# Nanobody substitutions against a ParB/Sulfiredoxin domain-containing protein

The target is a ParB/Sulfiredoxin domain-containing protein from Hyphomicrobiales.

Target sequence: MPYCLLPPTDLIPTEEVDARHVLELEDQIARAEYWKVPITAHKDALFIMDGHHRLAVAKRLQLKALPVVLLDYESVRVEAWRLGETITPEAIFAMARSGRKFPAKTTRHFFAAPLPECAIPLNDLRRATPP

Starting nanobody, numbered sequentially along the chain: EVQLVESGGGVVQPGGSLRLSCAASGFTGDFVIAYWYRQAAGIERELIASIALDGDALYVDSVKGRFTISRDNSENTMYLQMNSLRAEDTGLYYCARFYLSDDSSPTVPAYWGQGTLVTVSS

Co-folded model of the target and the binder:
């Protein structure tokens, strides 16, 4: 599925992020000067499936847009990262609606097809006109 | 031409404090993220802190709680307040910036200064 460009503020994080991972990822993205991997989000609810740390980086870089692949749970399977825990799509929808977040590394999403790669210059994403 | 100048380094005893400055000139736009790195002798540069335009700061564990990164956009200057200094903090300290170019360049380069030396010794 192709990606679209969305404002970071349209996306709903459902997991906490690790500050050290955000710092390291931010350094990697800034040095690369390109955004390479789209975030995945639910097509209707706009909560993040994969890319919570990348969203945090996008907000800190004040990007106006970022590439997003919109998916649903007909094509995506989700499991808990931790043994003995159960995570369902319904639990994630409820978390997104509540405005609360799971601890980092709670949900693990599996996608049916390889995600598209992109090489979008960060300046283009910073200067983009929001939809 | 972009130029970064670090200052404020020196010799200090363990437990002491220093305030580093990074002054920038030649920028045609605002920087979005600024960084401090350090380099001990014989080791690769280590990223230690980052500050976003809105003042949100992130730190590596080894300096968290002891170092504070800050910025003054009106003077185009960034600071690193270093408290409770330890021997392992000894090294060259560098700043770098990520910014949006006003000349419509598609690249957003990171810049390195010359470094300022911090020596923590008994």
């Amino acid at each position: 599925m192709p990606y679209c460009l969305l404002p970071p503020t349209d996306l709903i994080p459902t997991e906490e992020v690790d500050a050290r991972h955000v710092l390291e990822l931010e350094d990697q993205i800034a040095r690369a000067e390109y955004w390479k991997v789209p975030i995945t989000a639910h097509k209707d609810a706009l909560f993040i499936m994969d890319g919570h740390h990348r969203l945090a980086v996008a907000k800190r870089l004040q990007l106006k847009a970022l590439p997003v692949v919109l998916l649903d749970y007909e094509s995506v399977r989700v499991e808990a990262w931790r043994l003995g825990e159960t995570i369902t799509p319904e639990a994630i929808f409820a978390m997104a609606r509540s405005g609360r977040k799971f601890p980092a590394k709670t949900t693990r999403h599996f996608f049916a097809a390889p995600l598209p790669e992109c090489a979008i210059p960060l300046n283009d994403l910073r200067r983009a006109t929001p939809p | 031409e972009v130029q970064l100048v670090e200052s404020g380094g020196g010799v200090v005893q363990p437990g002491g404090s220093l305030r580093l400055s990074c002054a920038a000139s030649g920028f045609t736009g605002d920087f979005v993220i600024a960084y401090w790195y350090r380099q001990a002798a014989g080791i690769e540069r280590e990223l230690i802190a980052s500050i976003a335009l809105d003042g949100d700061a992130l730190y590596v564990d080894s300096v968290k709680g002891r170092f504070t990164i800050s910025r003054d956009n009106s003077e185009n200057t960034m600071y690193l307040q270093m408290n409770s200094l330890r021997a392992e903090d000894t090294g060259l300290y560098y700043c770098a910036r990520f910014y949006l170019s006003d000349d419509s360049s598609p690249t957003v380069p990171a810049y390195w200064g010359q470094g300022t030396l911090v020596t923590v010794s008994s």

All structures and binding effects below were computed rather than measured.

## 1. V32L

The binder's Val32, in CDR1, rested against target Leu61. Following V32L, the complex showed essentially unchanged predicted binding, so the starting design remained the current lead. Leu32 leaned on target Arg126 instead, and binder Tyr37 stopped packing against target Arg31. The longer side chain may simply have traded one contact for another.

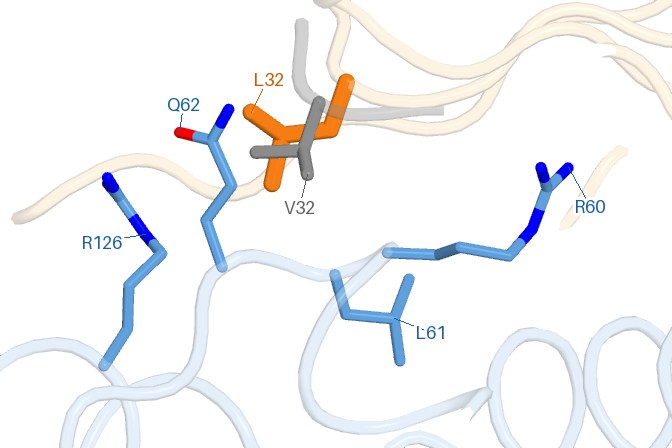
V32L near target Arg60, Leu61, Gln62 and Arg126, with the old side chain gray, the new one orange and target residues blue. The close-ups each come from a single predicted structure, whose polar contacts are dashed; the text goes by what most predictions agree on, which may be fewer bonds.

## 2. S50Y

Ser50, in CDR2, hydrogen-bonded to target Glu26 and Arg60. In the S50Y mutant, the predicted interaction was greatly weakened, and serine stayed. No reliable binding pose emerged. Tyrosine also carries a hydroxyl, but its ring probably holds that group too far out to make the same bonds and crowds the site.

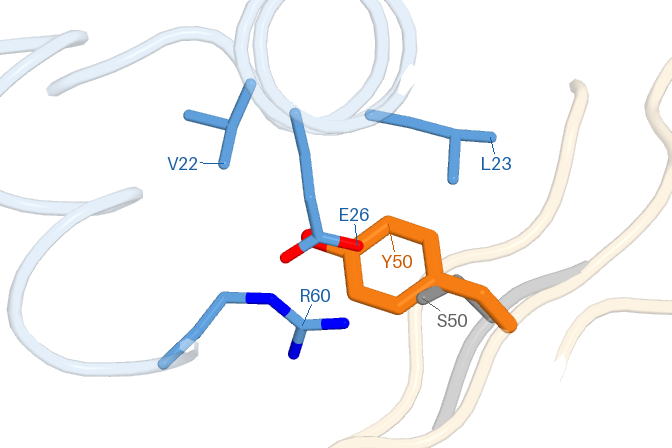
S50Y overlaid on the earlier pose, with target Val22, Leu23, Glu26 and Arg60.

## 3. I51Q/L58W

In CDR2, Ile51 only grazed target Arg60, whereas Leu58 lay against target Val22, Leu23 and Arg60. The double mutant was predicted to be strongly affinity-lowering and was dropped. It could not be placed on the target with confidence. Tryptophan may be too large for the leucine's site, although this pair alone cannot separate the two substitutions.

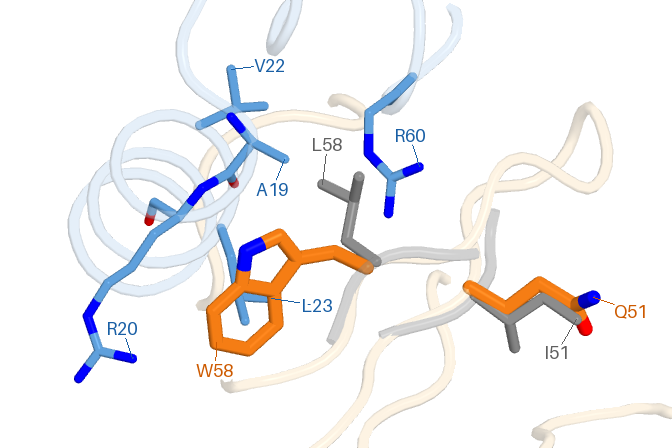
I51Q/L58W overlaid on the earlier pose, with target Ala19, Arg20, Val22, Leu23 and Arg60.

## 4. D56W

Asp56, in CDR2, held target Arg60 through a salt bridge and a backbone hydrogen bond. The binder bearing D56W was predicted to engage the target far less tightly than the current lead and was set aside. Its pose was too uncertain to interpret. Losing the negative charge that paired with the arginine is a likely cause, perhaps compounded by the indole's bulk.

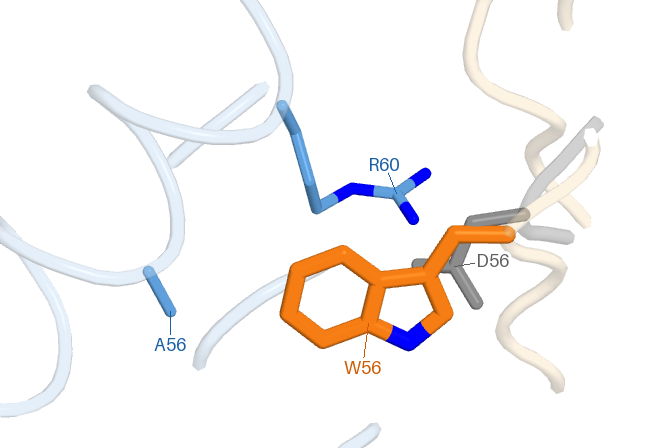
D56W with target Ala56 and Arg60.

## 5. I33V/P109L

Ile33, in CDR1, contacted target Glu26, Arg60 and Leu61, while Pro109, in CDR3, brushed target Glu33. Together, the substitutions rendered the modelled binder stickier, and this mutant became the current lead.

Val33 kept target Glu26 and Leu61 but let go of Arg60, and Leu109 skimmed target Arg31. New backbone hydrogen bonds linked binder Asp102 to target Arg127, and binder Asp103 to target Asn123 and Arg127, while binder Tyr37 lost its packing against target Arg31. Removing the rigid proline may have let CDR3 settle differently, but neither substitution was tested alone.

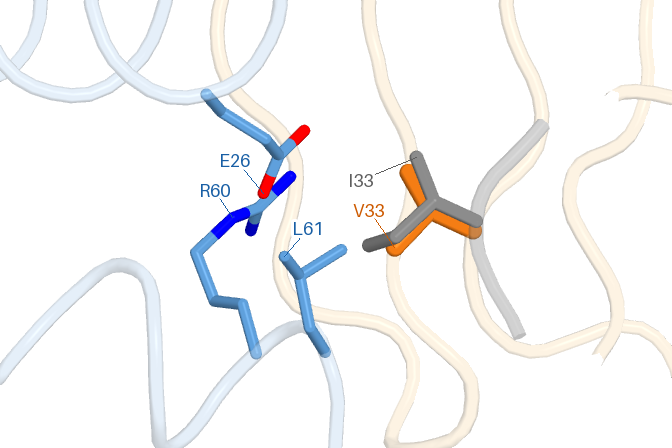
I33V with target Glu26, Arg60 and Leu61.

## 6. L58W

In the current lead, binder Leu58 nestled against target Ala19, Val22, Leu23 and Arg60. Taken alone, L58W sharply worsened predicted binding and was not kept. No dependable pose was found. Tryptophan was thus damaging without I51Q, presumably because its broad, rigid ring fits this largely aliphatic patch poorly.

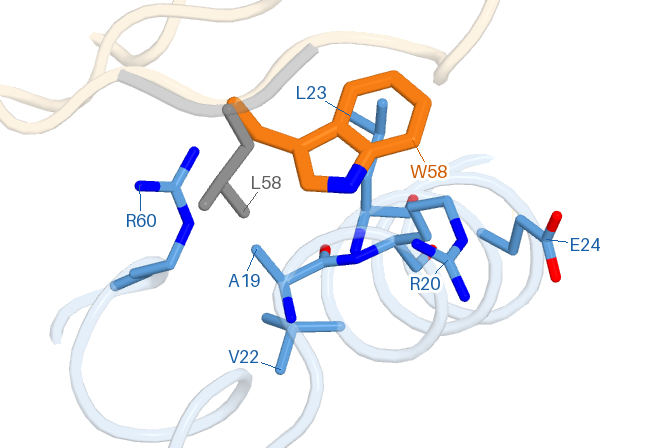
L58W overlaid on the earlier pose, with target residues including Ala19, Val22, Leu23 and Arg60.

## 7. V108K

Val108, in CDR3, had no consistent contact with the target. Following V108K, the complex showed improved predicted binding, and the substitution joined the current lead.

Lys108 only just reached target Glu33. Backbone hydrogen bonds disappeared between binder Asp102 and target Arg127, and from binder Asp103 and Ser105 to target Asn123. Loose attraction between lysine and glutamate might have helped, but no salt bridge appeared, and the contacts do not really explain the gain.

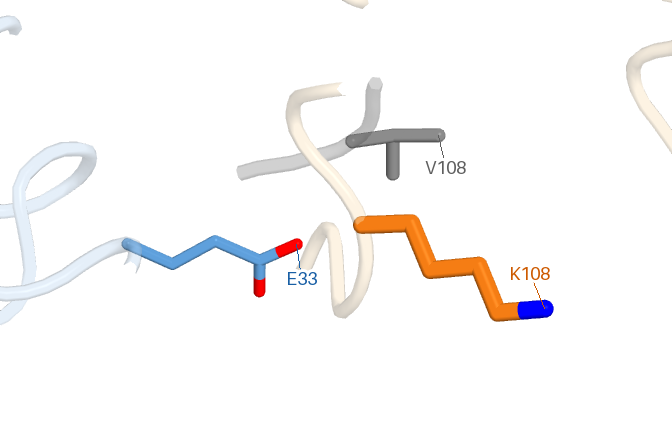
V108K with target Glu33.

## 8. V32L

Binder Val32 now sat against both Leu61 and Gln62 of the target. In this V32L mutant, the computed interaction was weakened, so valine stayed. Leu32 made only glancing contact with target Leu61 and Arg126. Binder Tyr37 gained a hydrogen bond to target Arg31, and binder Asp102 a backbone one to target Arg127, but these apparently did not repay the lost packing. A substitution that was neutral in one background carried a predicted cost in another.

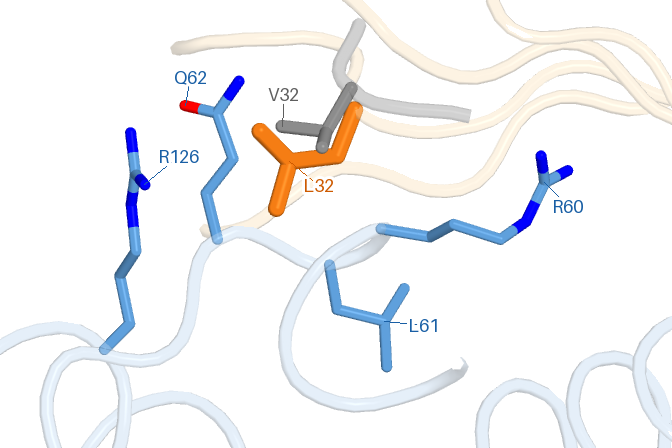
V32L with target Arg60, Leu61, Gln62 and Arg126.

## 9. Y35I

Tyr35, in CDR1, pressed against target Glu26. Y35I was predicted to be affinity-enhancing and was carried into the current lead.

Ile35 contacted target Asp27 instead. Binder Leu47 picked up target Glu24, and binder Phe98 picked up target Arg31. Less favorably, binder Leu58 lost target Ala19, and binder Arg45 came near the similarly charged target Arg31. The smaller side chain may have let its neighbors sit closer to the target helix, outweighing those costs.

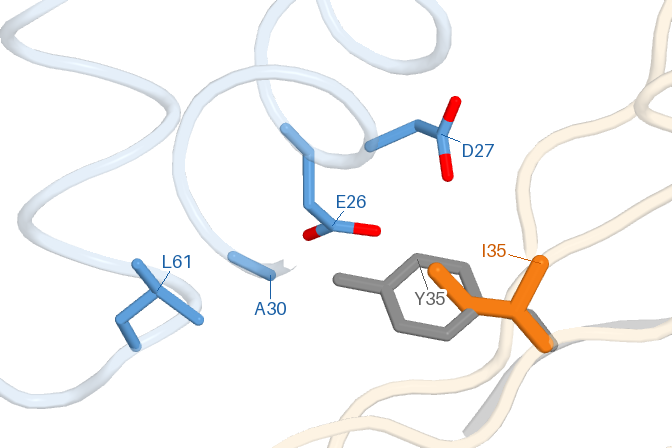
Y35I with target Glu26, Asp27, Ala30 and Leu61.

## 10. V32M/L100D

Binder Val32 touched target Leu61. Leu100, in CDR3, lay against target Leu122 and Arg126, with a backbone hydrogen bond to the latter. The binder bearing V32M/L100D was expected to engage far less tightly than the current lead and was discarded.

Met32 shifted to target Arg126. Asp100 formed salt bridges with target Arg126 and Arg127 but lost Leu122 and the backbone bond, and binder Ser101 lost its backbone bond to target Asn123. The new charge pairs seemingly could not replace nonpolar packing and backbone bonding, though either substitution could be responsible.

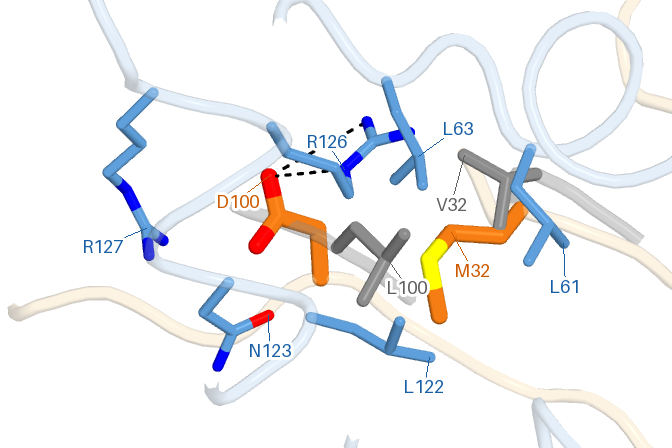
V32M/L100D with target residues including Leu61, Leu122, Arg126 and Arg127.

## 11. F98L

Phe98, in CDR3, covered target Ala30 and Arg31. F98L rendered the modelled binder less sticky, and phenylalanine was retained. Leu98 touched target Ala30 and Leu61, while binder Val32 lost target Leu61 and binder Ile35 lost target Asp27. Binder Asp103 regained a backbone bond to target Asn123, and binder Arg45 was no longer close to target Arg31, but that did not suffice. The aromatic ring may support the packing around it.

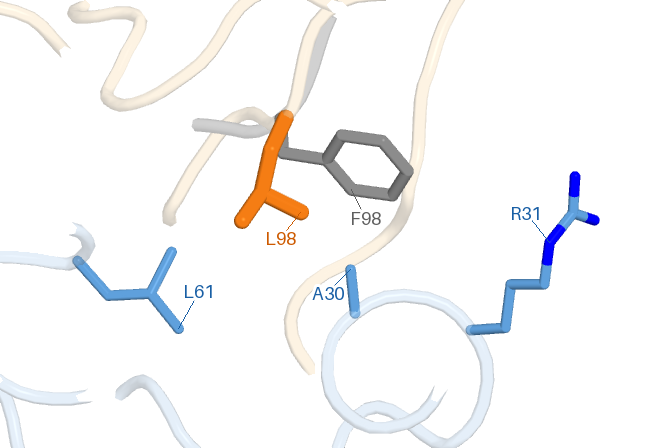
F98L with target Ala30, Arg31 and Leu61.

## 12. L109N

Binder Leu109 by now rested on target Glu33. L109N left predicted binding about where it was, so the current lead kept leucine. Asn109 preserved that contact and added a hydrogen bond to target Asn123, while binder Leu58 recovered target Ala19. The new bond may have been worth little more than the bonds to water it replaced.

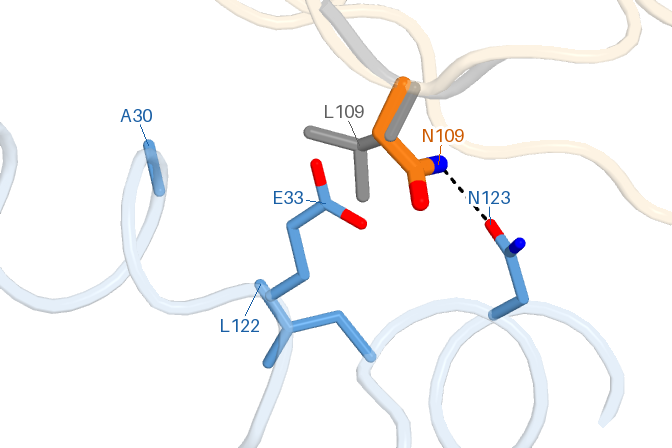
L109N with target Ala30, Glu33, Leu122 and Asn123.

## 13. L58F/S101N

Binder Leu58 contacted target Val22, Leu23 and Arg60, and Ser101, in CDR3, made backbone hydrogen bonds to target Asn123 and Arg127. Following L58F/S101N, the complex showed severely impaired predicted binding, and neither substitution was kept. There was no trustworthy pose to inspect. The L58W result makes the aromatic ring a suspect, but S101N cannot be cleared.

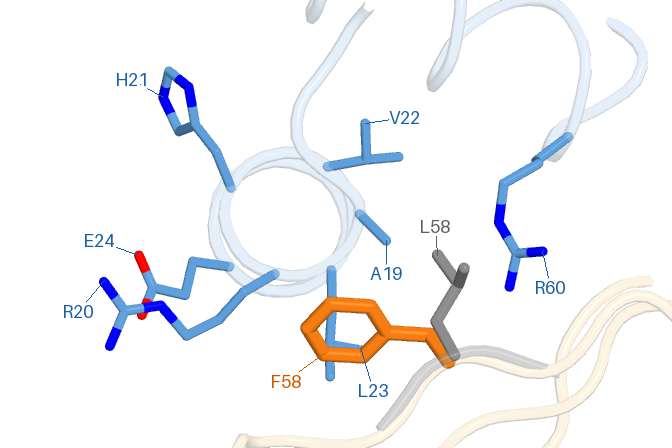
L58F overlaid on the earlier pose, with target residues including Ala19, Val22, Leu23 and Arg60.

## 14. L58H

Here histidine replaced binder Leu58 at the same patch of target Val22, Leu23 and Arg60. In the L58H mutant, the computed interaction was greatly weakened, leaving the current lead in place. The binding geometry was again unresolved. Histidine is much smaller than tryptophan, so bulk may be only part of the problem: the patch seems to prefer a branched aliphatic side chain to a flat ring.

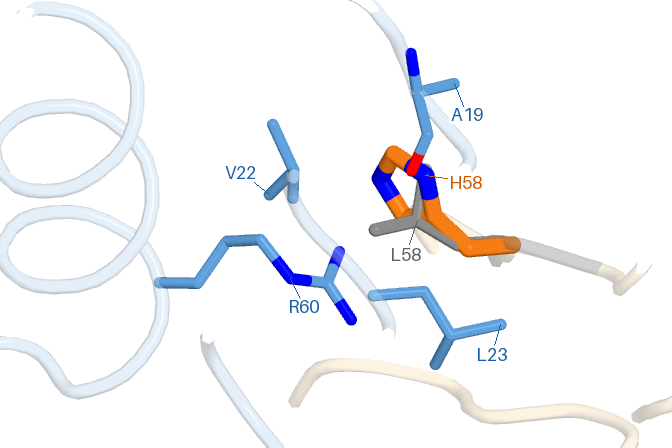
L58H overlaid on the earlier pose, with target Ala19, Val22, Leu23 and Arg60.

## 15. V32D/I35H

In CDR1, Val32 met target Leu61 and Ile35 met target Asp27. V32D/I35H was predicted to be strongly affinity-lowering and was not adopted.

Asp32 formed a salt bridge with target Arg126, and His35 packed against and hydrogen-bonded to target Glu26. Binder Val33 lost target Glu26 and binder Leu47 lost target Glu24, although binder Arg45 also moved clear of target Arg31. Polar contacts probably failed to compensate for lost packing, but each substitution's share is unknown.

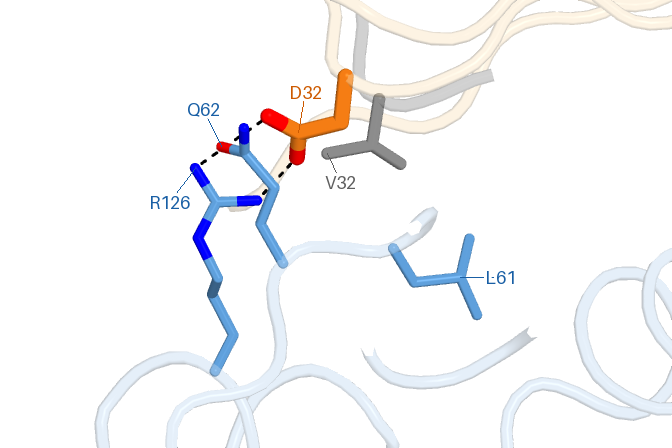
V32D with target Leu61, Gln62 and Arg126.

## The overall best design and what the target wants

The best design was mutant 9, carrying I33V/Y35I/V108K/P109L, and it was predicted to bind far better than the start, with a confidently modelled interface.

Final sequence: EVQLVESGGGVVQPGGSLRLSCAASGFTGDFVVAIWYRQAAGIERELIASIALDGDALYVDSVKGRFTISRDNSENTMYLQMNSLRAEDTGLYYCARFYLSDDSSPTKLAYWGQGTLVTVSS

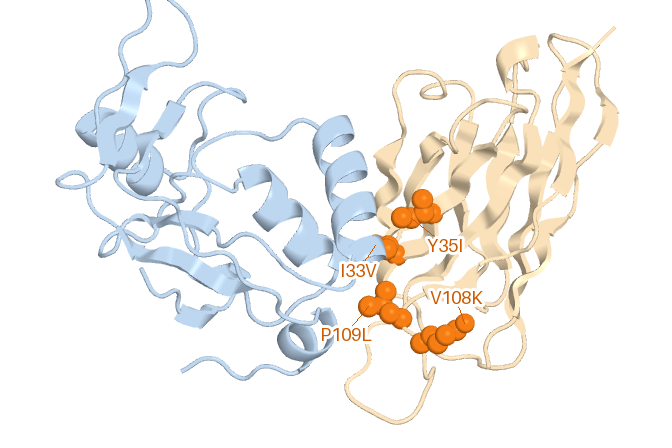
The final complex, with the target pale blue, the binder pale orange and side chains that differ from the start as orange spheres.

The predictions favor preserving three CDR2 residues around target Arg60: a small, hydrogen-bonding Ser50, an acidic Asp56 and an aliphatic Leu58, which also covers target Val22 and Leu23. Every mutant with an aromatic ring at one of these positions fared far worse.

In CDR1, they favor compact nonpolar side chains, with Val32 and Val33 against target Leu61 and Ile35 against target Asp27. Framework Tyr37, Leu47 and Trp112 also line the target helix but were never varied.

In CDR3, they favor aromatic Phe98 over target Ala30 and Arg31, and lysine over valine at binder position 108, while position 109 accepts leucine or asparagine. Nonpolar Leu100 and backbone-bonding Ser101 hold the target's Leu122 to Arg127 stretch, though they were changed only in double mutants. Avoid trading packing for charge pairs: both mutants that gained a salt bridge to target Arg126 had much weaker predicted binding.